User: The target is a carrier domain-containing protein from Chlorobiaceae, possibly just one domain of it: MASLSKDEIREQLLRYLDETFPLFDPEAPDDTPMTEHGVDSLGTTNIVVHLEQRYLIRIDDSEITRANLGSVGALANFLDAKLNA
The starting design is an antibody Fv: VH: EVQLQESGPSLVKPSQTLSLTCSVTGDSITSGHWSWIRKFPGNKLEYMGYINSIGSTFYHPSLKSRISITRDTSKNQYYLQLNSVTTEDTATYYCASLRHMVWGAGTTVTVSS VL: DIVLTQSPATLSVTPGDSVSLSCRASQSVDSILHWYQQKSHESPRLLIKYASKLESGIPSRFSGSGSGTDFTLSINSVETEDFGMYFCQQLFELPFTFGGGTKLEIK

Structure prediction before any mutation:
């Protein structure tokens, strides 16, 4: 498996979010809160399950935070750190 | 500046299939969720379903046996087919973008013999 | 299905009055609720998104509030152009649903 850059991670996240969340705006700033894309707590759970399955990682309950998962930028940073740690 | 425009027949006979086209400009239907919504006489709105960026669909459970939403990405169009119509399907039909919250002008379809 | 109940069904007012329109959900929709205006012979126009965010180009006399199950659209100093139908829509859970509408009419 080729190493993923942060830009590649971001592009993969955008495709997933656009496919999955009807109100998601891929043109919004990366710091836009996920709640402003119509993502609720069930949506956050979907994101966690998706990331665990797609990238073969484990996300602890303690890591389910706004700082890690609250925006496209947060998600990209979090996933980059997880995959390259 | 996304714009949506509905087209199709204004009169359909009972038991036939209602077929409508939504032409989209200003954005690609390979991104976002693209919807059909109808408004009945008496101002009742019903969300019929969508087709998403990869062609996956959602259909309202009450319509699931009769509805099909498809697309042609080369024409940037998506389509509604509603089978076995009755007079209860008389409505103004709108296509709409969920992401932009923009609706087409609507097209009124009457189901009558 | 999440039922949205709008009240009153009809609201008769004089231009210059301030009004509030109610939308109540049968279960929580968080803040994922939009308000639309529809005038005769026009398509619906988005006024408020996510319960309280005023859409670009909409006059500031419109505002929205609420979360969970109880939502309000407020119009400060109604103008003659504001008469028409108002709908709420929840986008929290499929199938997305609309309220039955409130007709704002001249007294």
């Amino acid at each position: 498996m080729a190493s993923l850059s942060k830009d590649e991670i971001r592009e993969q996240l955008l495709r997933y979010l656009d496919e999955t969340f009807p109100l998601f705006d891929p043109e919004a700033p990366d710091d836009t809160p996920m709640t402003e894309h119509g993502v609720d707590s069930l949506g956050t759970t979907n994101i966690v399950v998706h990331l665990e399955q797609r990238y073969l990682i484990r996300i602890d309950d303690s890591e389910i935070t706004r700082a890690n998962l609250g925006s496209v930028g947060a998600l990209a940073n979090f996933l980059d750190a997880k995959l390259n740690a | 500046e996304v714009q949506l425009q509905e087209s199709g027949p204004s009169l359909v006979k009972p038991s036939q299939t209602l077929s409508l086209t939504c032409s989209v400009t200003g954005d690609s239907i390979t991104s976002g969720h693209w919807s059909w919504i109808r408004k009945f006489p008496g101002n009742k709105l019903e969300y019929m379903g969508y087709i998403n960026s990869i062609g996956s669909t959602f259909y309202h459970p009450s319509l699931k046996s009769r509805i099909s939403i498809t697309r042609d990405t080369s024409k940037n169009q998506y389509y509604l087919q509603l089978n076995s119509v009755t007079t209860e399907d008389t409505a103004t039909y709108y296509c709409a973008s969920l992401r932009h919250m923009v609706w087409g002008a609507g097209t009124t379809v009457t189901v009558s013999s | 299905d999440i039922v949205l109940t709008q009240s009153p069904a009809t609201l008769s007012v004089t231009p210059g009055d301030s009004v509030s329109l109610s939308c109540r959900a049968s279960q929580s929709v968080d803040s994922i609720l939009h308000w639309y205006q529809q005038k005769s012979h026009e398509s619906p126009r988005l006024l408020i998104k996510y319960a309280s965010k005023l859409e670009s180009g909409i006059p500031s006399r419109f505002s929205g509030s609420g979360s969970g199950t109880d939502f309000t659209l407020s119009i400060n100093s109604v103008e003659t152009e504001d008469f028409g139908m108002y709908f709420c829509q929840q986008l929290f859970e499929l199938p997305f649903t609309f309220g039955g509408g409130t007709k704002l009419e001249i007294k």
How does it sit?

Expert: All structures and binding changes here are a computational model's predictions, not measurements. Numbering is sequential along each chain.

The Fv covers an acidic surface with an exposed hydrophobic loop, target P22 and L23. Heavy-chain H33 and L98 and light-chain L91 and F96 meet that pair. Heavy-chain S31, G32 and N52 hydrogen-bond to target D18 and E19, while the light chain reaches target E36, G38 and D40.

User: What does heavy-chain H33->M do?

Expert: H33 rests against target P22. With methionine, computed binding drops sharply, and the model cannot place the Fv reliably. A flexible chain may be a poor substitute for a flat, polar ring beside the proline. The starting design remains the template, the best so far, on which each variant is built.

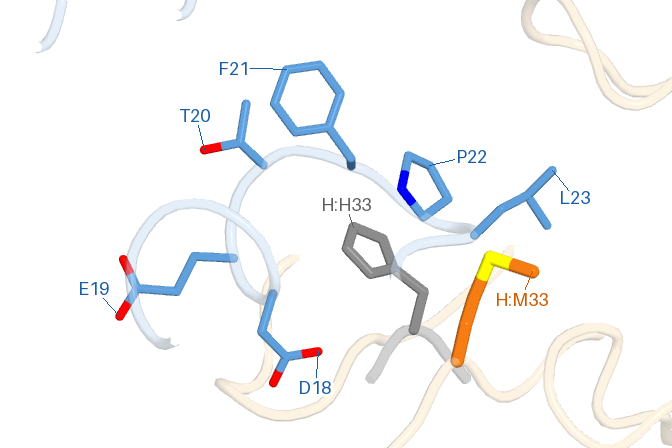
Heavy-chain H33->M near target E19 and P22, with the old side chain gray, the new one orange and target residues blue. Only one of the repeated predictions is pictured each time, with dashes for its possible hydrogen bonds; only those that persist from model to model count as bonds in the text.

User: How about heavy-chain I54->N with light-chain Y50->L?

Expert: I54 lies against target E19. Y50 contacts target L23, E36 and G38, hydrogen-bonding to the backbone of the latter two. The pair is favored by the calculation and becomes the template. N54 still meets E19, while L50 keeps only the E36 contact. An amide plausibly suits a glutamate neighbor better than isoleucine does, but this variant cannot divide the credit.

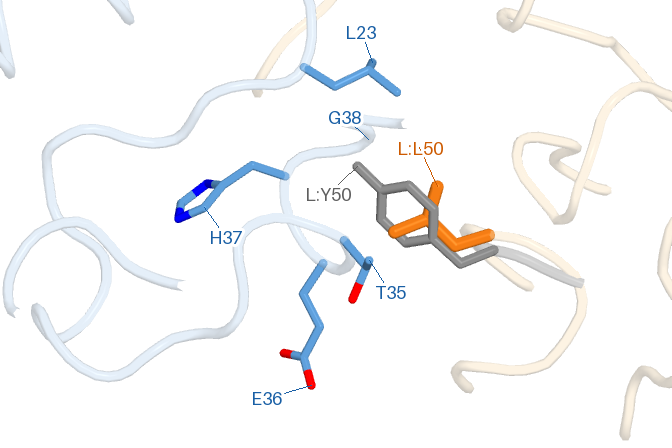
Light-chain Y50->L beside target L23, E36 and G38.

User: And heavy-chain G32->L?

Expert: G32 hydrogen-bonds through its backbone to target D18. The calculation strongly disfavors leucine, and no dependable binding arrangement emerges. The loop may need glycine's small size or backbone freedom to approach D18.

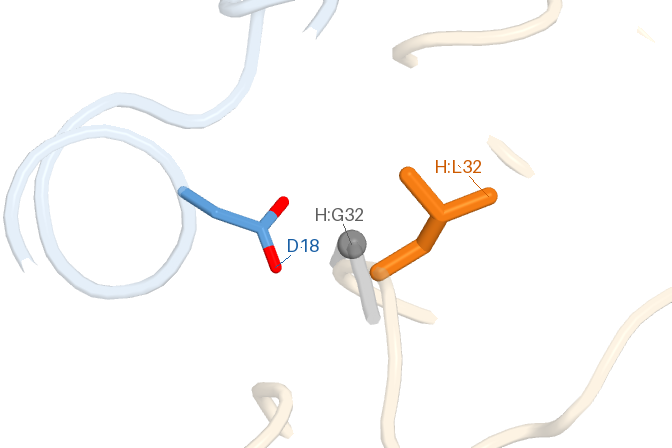
Heavy-chain G32->L near target D18, with the variant overlaid on the template's pose.

User: What about heavy-chain G32->Y together with light-chain I32->A?

Expert: The glycine supplies that bond to target D18, and the isoleucine touches target G38. Computed binding falls steeply, with the docking left uncertain. Bulk at heavy-chain 32 could be enough to explain it, given the leucine result, so the alanine's effect is unknown.

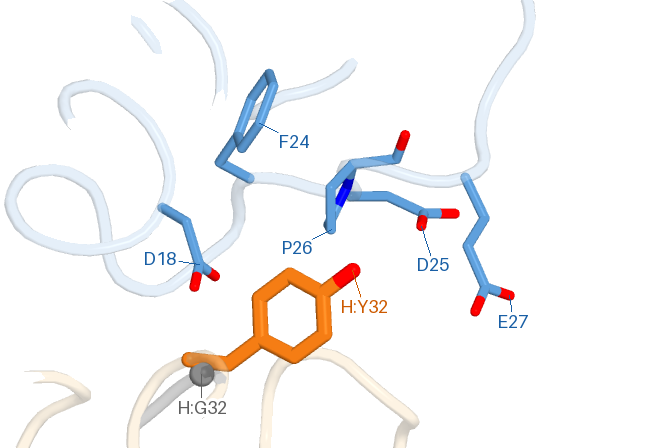
Heavy-chain G32->Y near target D18, F24, D25 and P26, overlaid on the template's pose.

User: Suppose heavy-chain H33->Y is paired with light-chain L50->Y?

Expert: In the template, H33 contacts target E19 and P22, and L50 contacts target E36. This variant is heavily disfavored by the calculation, which finds no trustworthy placement. Tyrosine may be too long for the histidine's space, although either mutation could contribute.

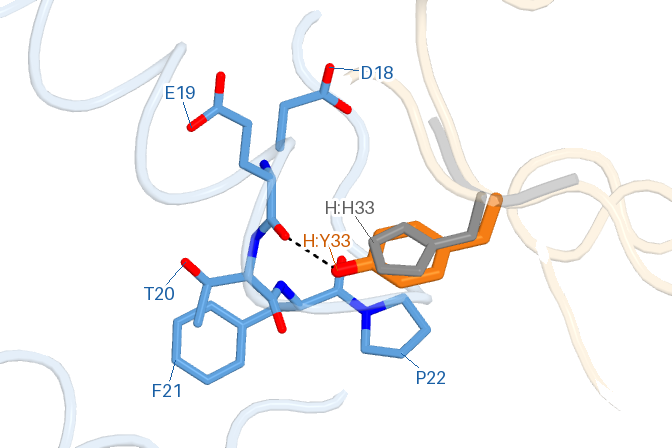
Heavy-chain H33->Y beside target E19 and P22.

User: What happens with light-chain F92->H?

Expert: F92 leans on target D40. Computed binding goes up, and this is the new template. H92 hydrogen-bonds to D40, and light-chain D30 now touches that residue too. Histidine keeps a ring here while offering the carboxylate a donor, which probably accounts for the gain.

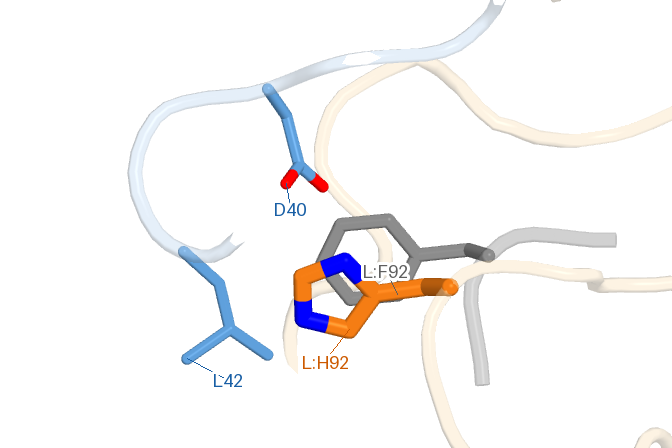
Light-chain F92->H near target D40 and L42.

User: And heavy-chain T30->S plus N54->D?

Expert: T30 only grazes target D18, while N54 sits against target E19. Computed binding goes down a long way. S30 has no lasting target contact, and D54 puts a negative charge beside E19. Repulsion is the likely cause, though the aspartate is not tested alone.

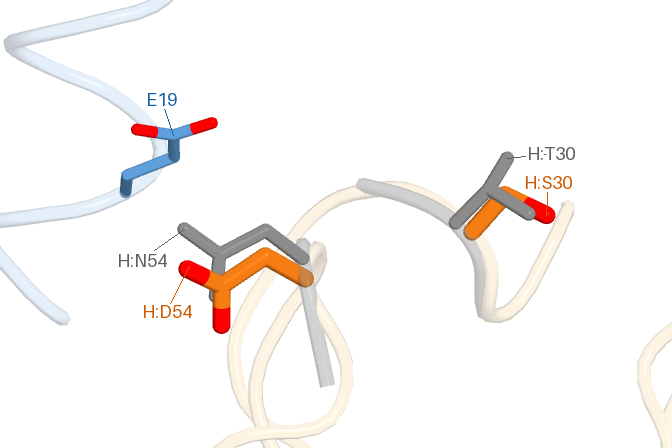
Heavy-chain N54->D and T30->S, shown with target E19.

User: How do light-chain H34->Y and H92->W fare?

Expert: H34 brushes target L23, and H92 hydrogen-bonds to target D40. The calculation disfavors the combination by a wide margin. Y34 still hardly reaches L23, and W92 touches D40 without the bond. Heavy-chain H33 also loses a hydrogen bond to the target's E19 backbone, and heavy-chain R99 loses target F24. The larger rings may shift the whole fit, outweighing any relief from light-chain D30 moving away from D40's like charge.

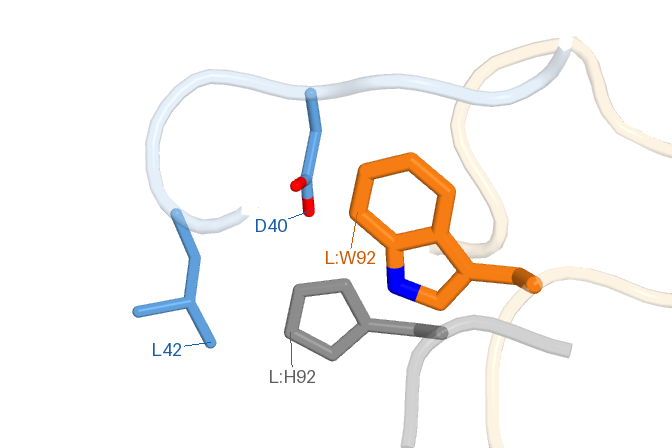
Light-chain H92->W near target D40 and L42.

User: What about heavy-chain S53->H?

Expert: S53 makes only glancing contact with target D18 and E19. Histidine is strongly disfavored by the calculation, and the complex has no reliably predicted arrangement. Those faint contacts do not explain so large a loss, though a ring may crowd the loop.

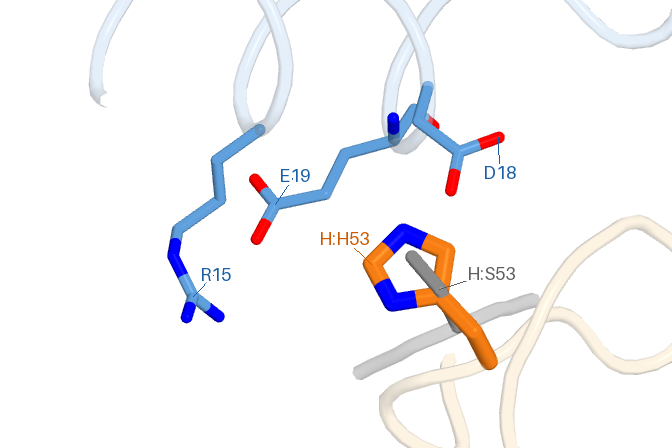
Heavy-chain S53->H near target R15, D18 and E19.

User: And heavy-chain L98->I?

Expert: L98 sits against target P22. Computed binding is essentially unchanged, so the template keeps leucine. I98 touches both P22 and L23, and light-chain H34 also settles against L23. Either hydrophobic isomer seems to serve, and extra contacts need not mean a predicted gain.

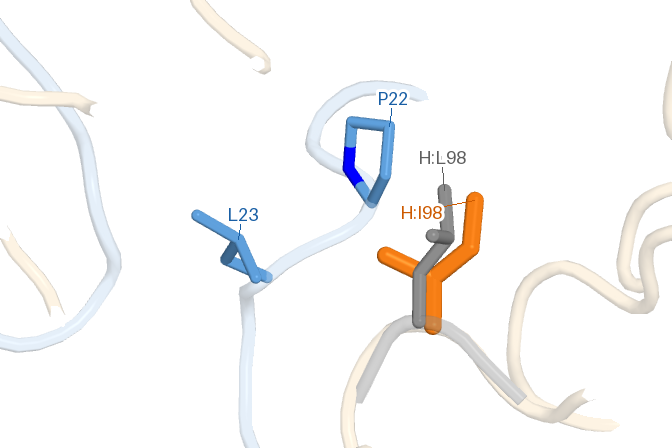
Heavy-chain L98->I beside target P22 and L23.

User: What comes of light-chain D30->S with L91->R?

Expert: D30 touches target D40 despite their like charges, and L91 contacts target L23. Computed binding declines sharply. The Fv adopts a different pose, with S30 hydrogen-bonded to target Q12, and R91 bonded to the target's Q53 backbone and lying against its R54 and L56. A charge probably fits badly beside hydrophobic L23, but the two mutations cannot be separated.

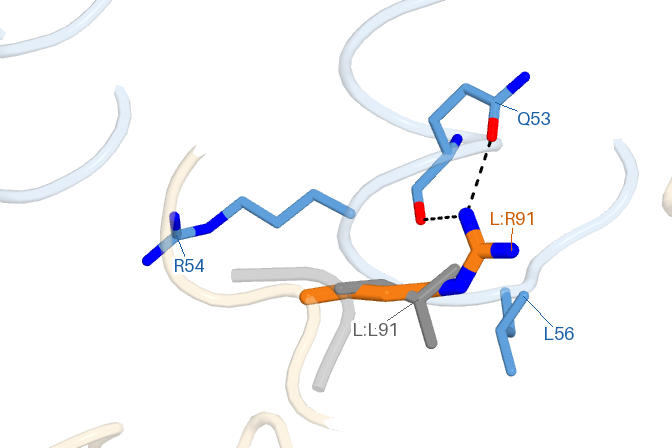
Light-chain L91->R near target Q53, R54 and L56, with the template overlaid on the new pose.

User: What about heavy-chain M101->G?

Expert: M101 just skims target L23. Glycine is favored by the calculation and joins the template. G101 has no persistent target contact, so the contacts do not explain the gain. Perhaps it lets CDR-H3 settle differently.

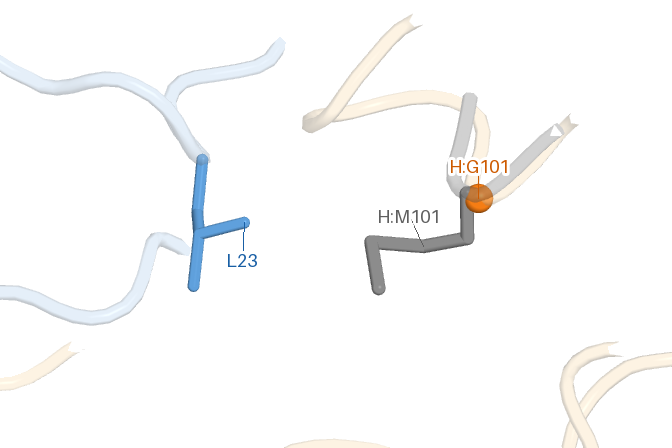
Heavy-chain M101->G, shown with target L23.

User: And heavy-chain S31->Q with H33->R?

Expert: S31 hydrogen-bonds to target D18. H33 bonds to the target's E19 backbone and lies against E19 and P22. Together the mutations send computed binding far down. Q31 loses the bond and only grazes target D18, P26 and E27. R33 bonds to the target backbone at E19 and T20 and still meets P22, but heavy-chain R99 loses target D25. Longer side chains may spoil a close fit, even when one offers positive charge to an acidic surface.

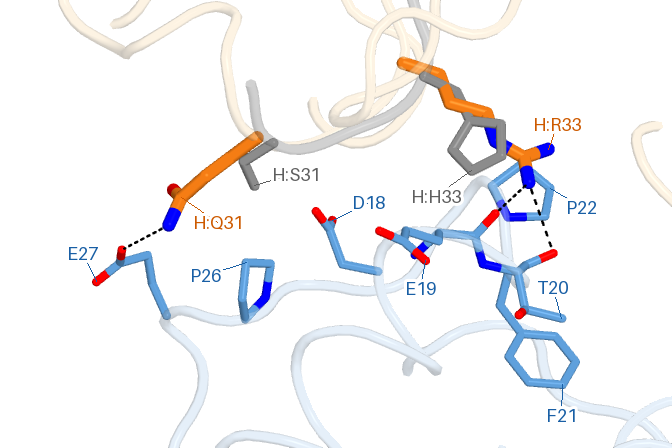
Heavy-chain H33->R and S31->Q near target D18, E19, T20, P22 and P26.

User: How does heavy-chain L98->I do alongside light-chain L91->Y?

Expert: L98 contacts target P22, while L91 now only brushes target L23. Computed binding rises, and both mutations enter the template. I98 meets P22 and L23, and Y91 rests against L23. Since I98 alone made little difference in an earlier template, the tyrosine's fuller cover of L23 may matter more, though the two could cooperate.

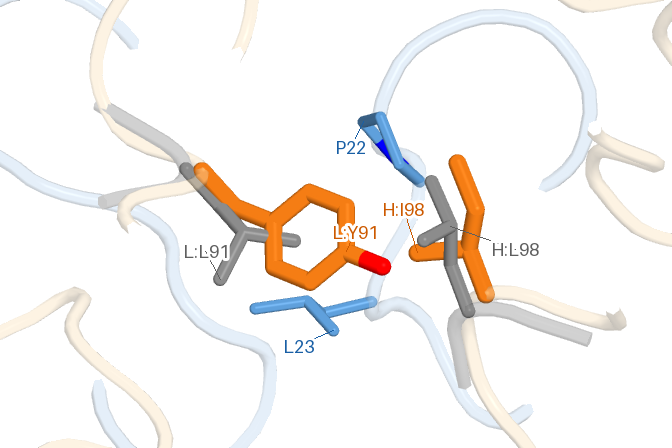
Heavy-chain L98->I and light-chain L91->Y around target P22 and L23.

User: What about light-chain L50->Y on its own?

Expert: L50 touches target E36. Restoring tyrosine is disfavored by the calculation, so leucine stays. Y50 contacts target L23, E36, H37 and G38 and regains the backbone hydrogen bonds to E36 and G38. The contacts do not explain the decline, but the comparison does support leucine in this template.

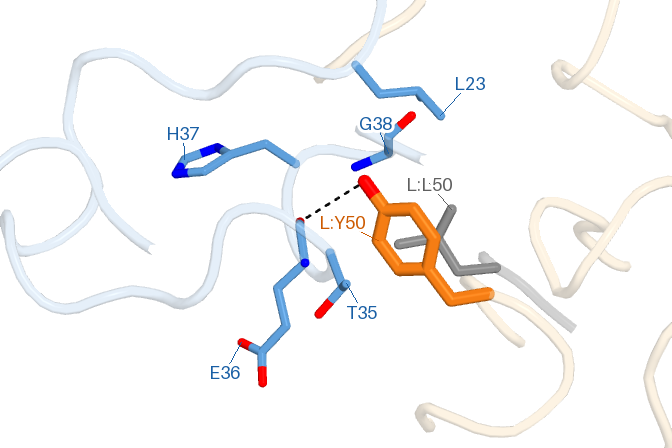
Light-chain L50->Y beside target L23, E36, H37 and G38.

User: Which design comes out best overall?

Expert: It carries heavy-chain I54->N, L98->I and M101->G with light-chain Y50->L, L91->Y and F92->H. Its computed binding is far above the starting design's, and the interface is confidently predicted.

Its sequence is: VH: EVQLQESGPSLVKPSQTLSLTCSVTGDSITSGHWSWIRKFPGNKLEYMGYINSNGSTFYHPSLKSRISITRDTSKNQYYLQLNSVTTEDTATYYCASIRHGVWGAGTTVTVSS VL: DIVLTQSPATLSVTPGDSVSLSCRASQSVDSILHWYQQKSHESPRLLIKLASKLESGIPSRFSGSGSGTDFTLSINSVETEDFGMYFCQQYHELPFTFGGGTKLEIK

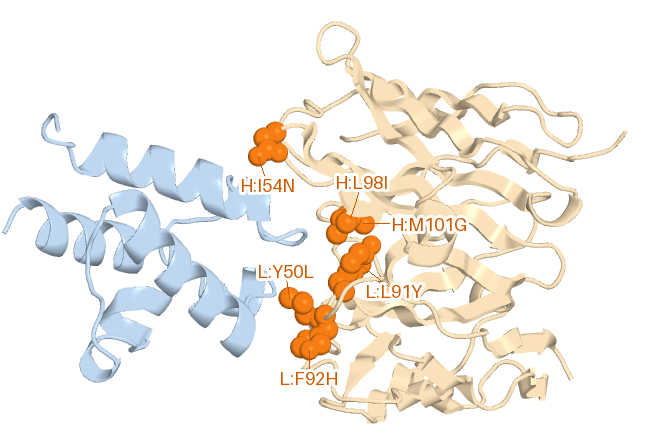
The whole final complex, with the target pale blue, the binder pale orange and side chains that differ from the start as orange spheres.

User: What does this target want from a binder?

Expert: The predictions favor hydrophobic and aromatic cover for target P22 and L23, supplied by heavy-chain H33 and I98 and light-chain H34, Y91 and F96. Leucine also serves at heavy-chain 98.

Around that center, they favor hydrogen-bond donors facing the acids. Heavy-chain S31 and the G32 backbone meet target D18, heavy-chain H33, N52 and N54 meet target E19, and light-chain H92 meets target D40. Heavy-chain R99 and light-chain K53 form salt bridges with target D18 and E36 respectively, though neither is varied here. Leucine is preferred to tyrosine at light-chain 50, and glycine to methionine at heavy-chain 101.

The predictions argue against enlarging heavy-chain G32 or S53 and against replacing heavy-chain H33. With less certainty, because these mutations come in pairs, they also discourage an acid beside target E19, arginine at light-chain 91 and tryptophan at light-chain 92.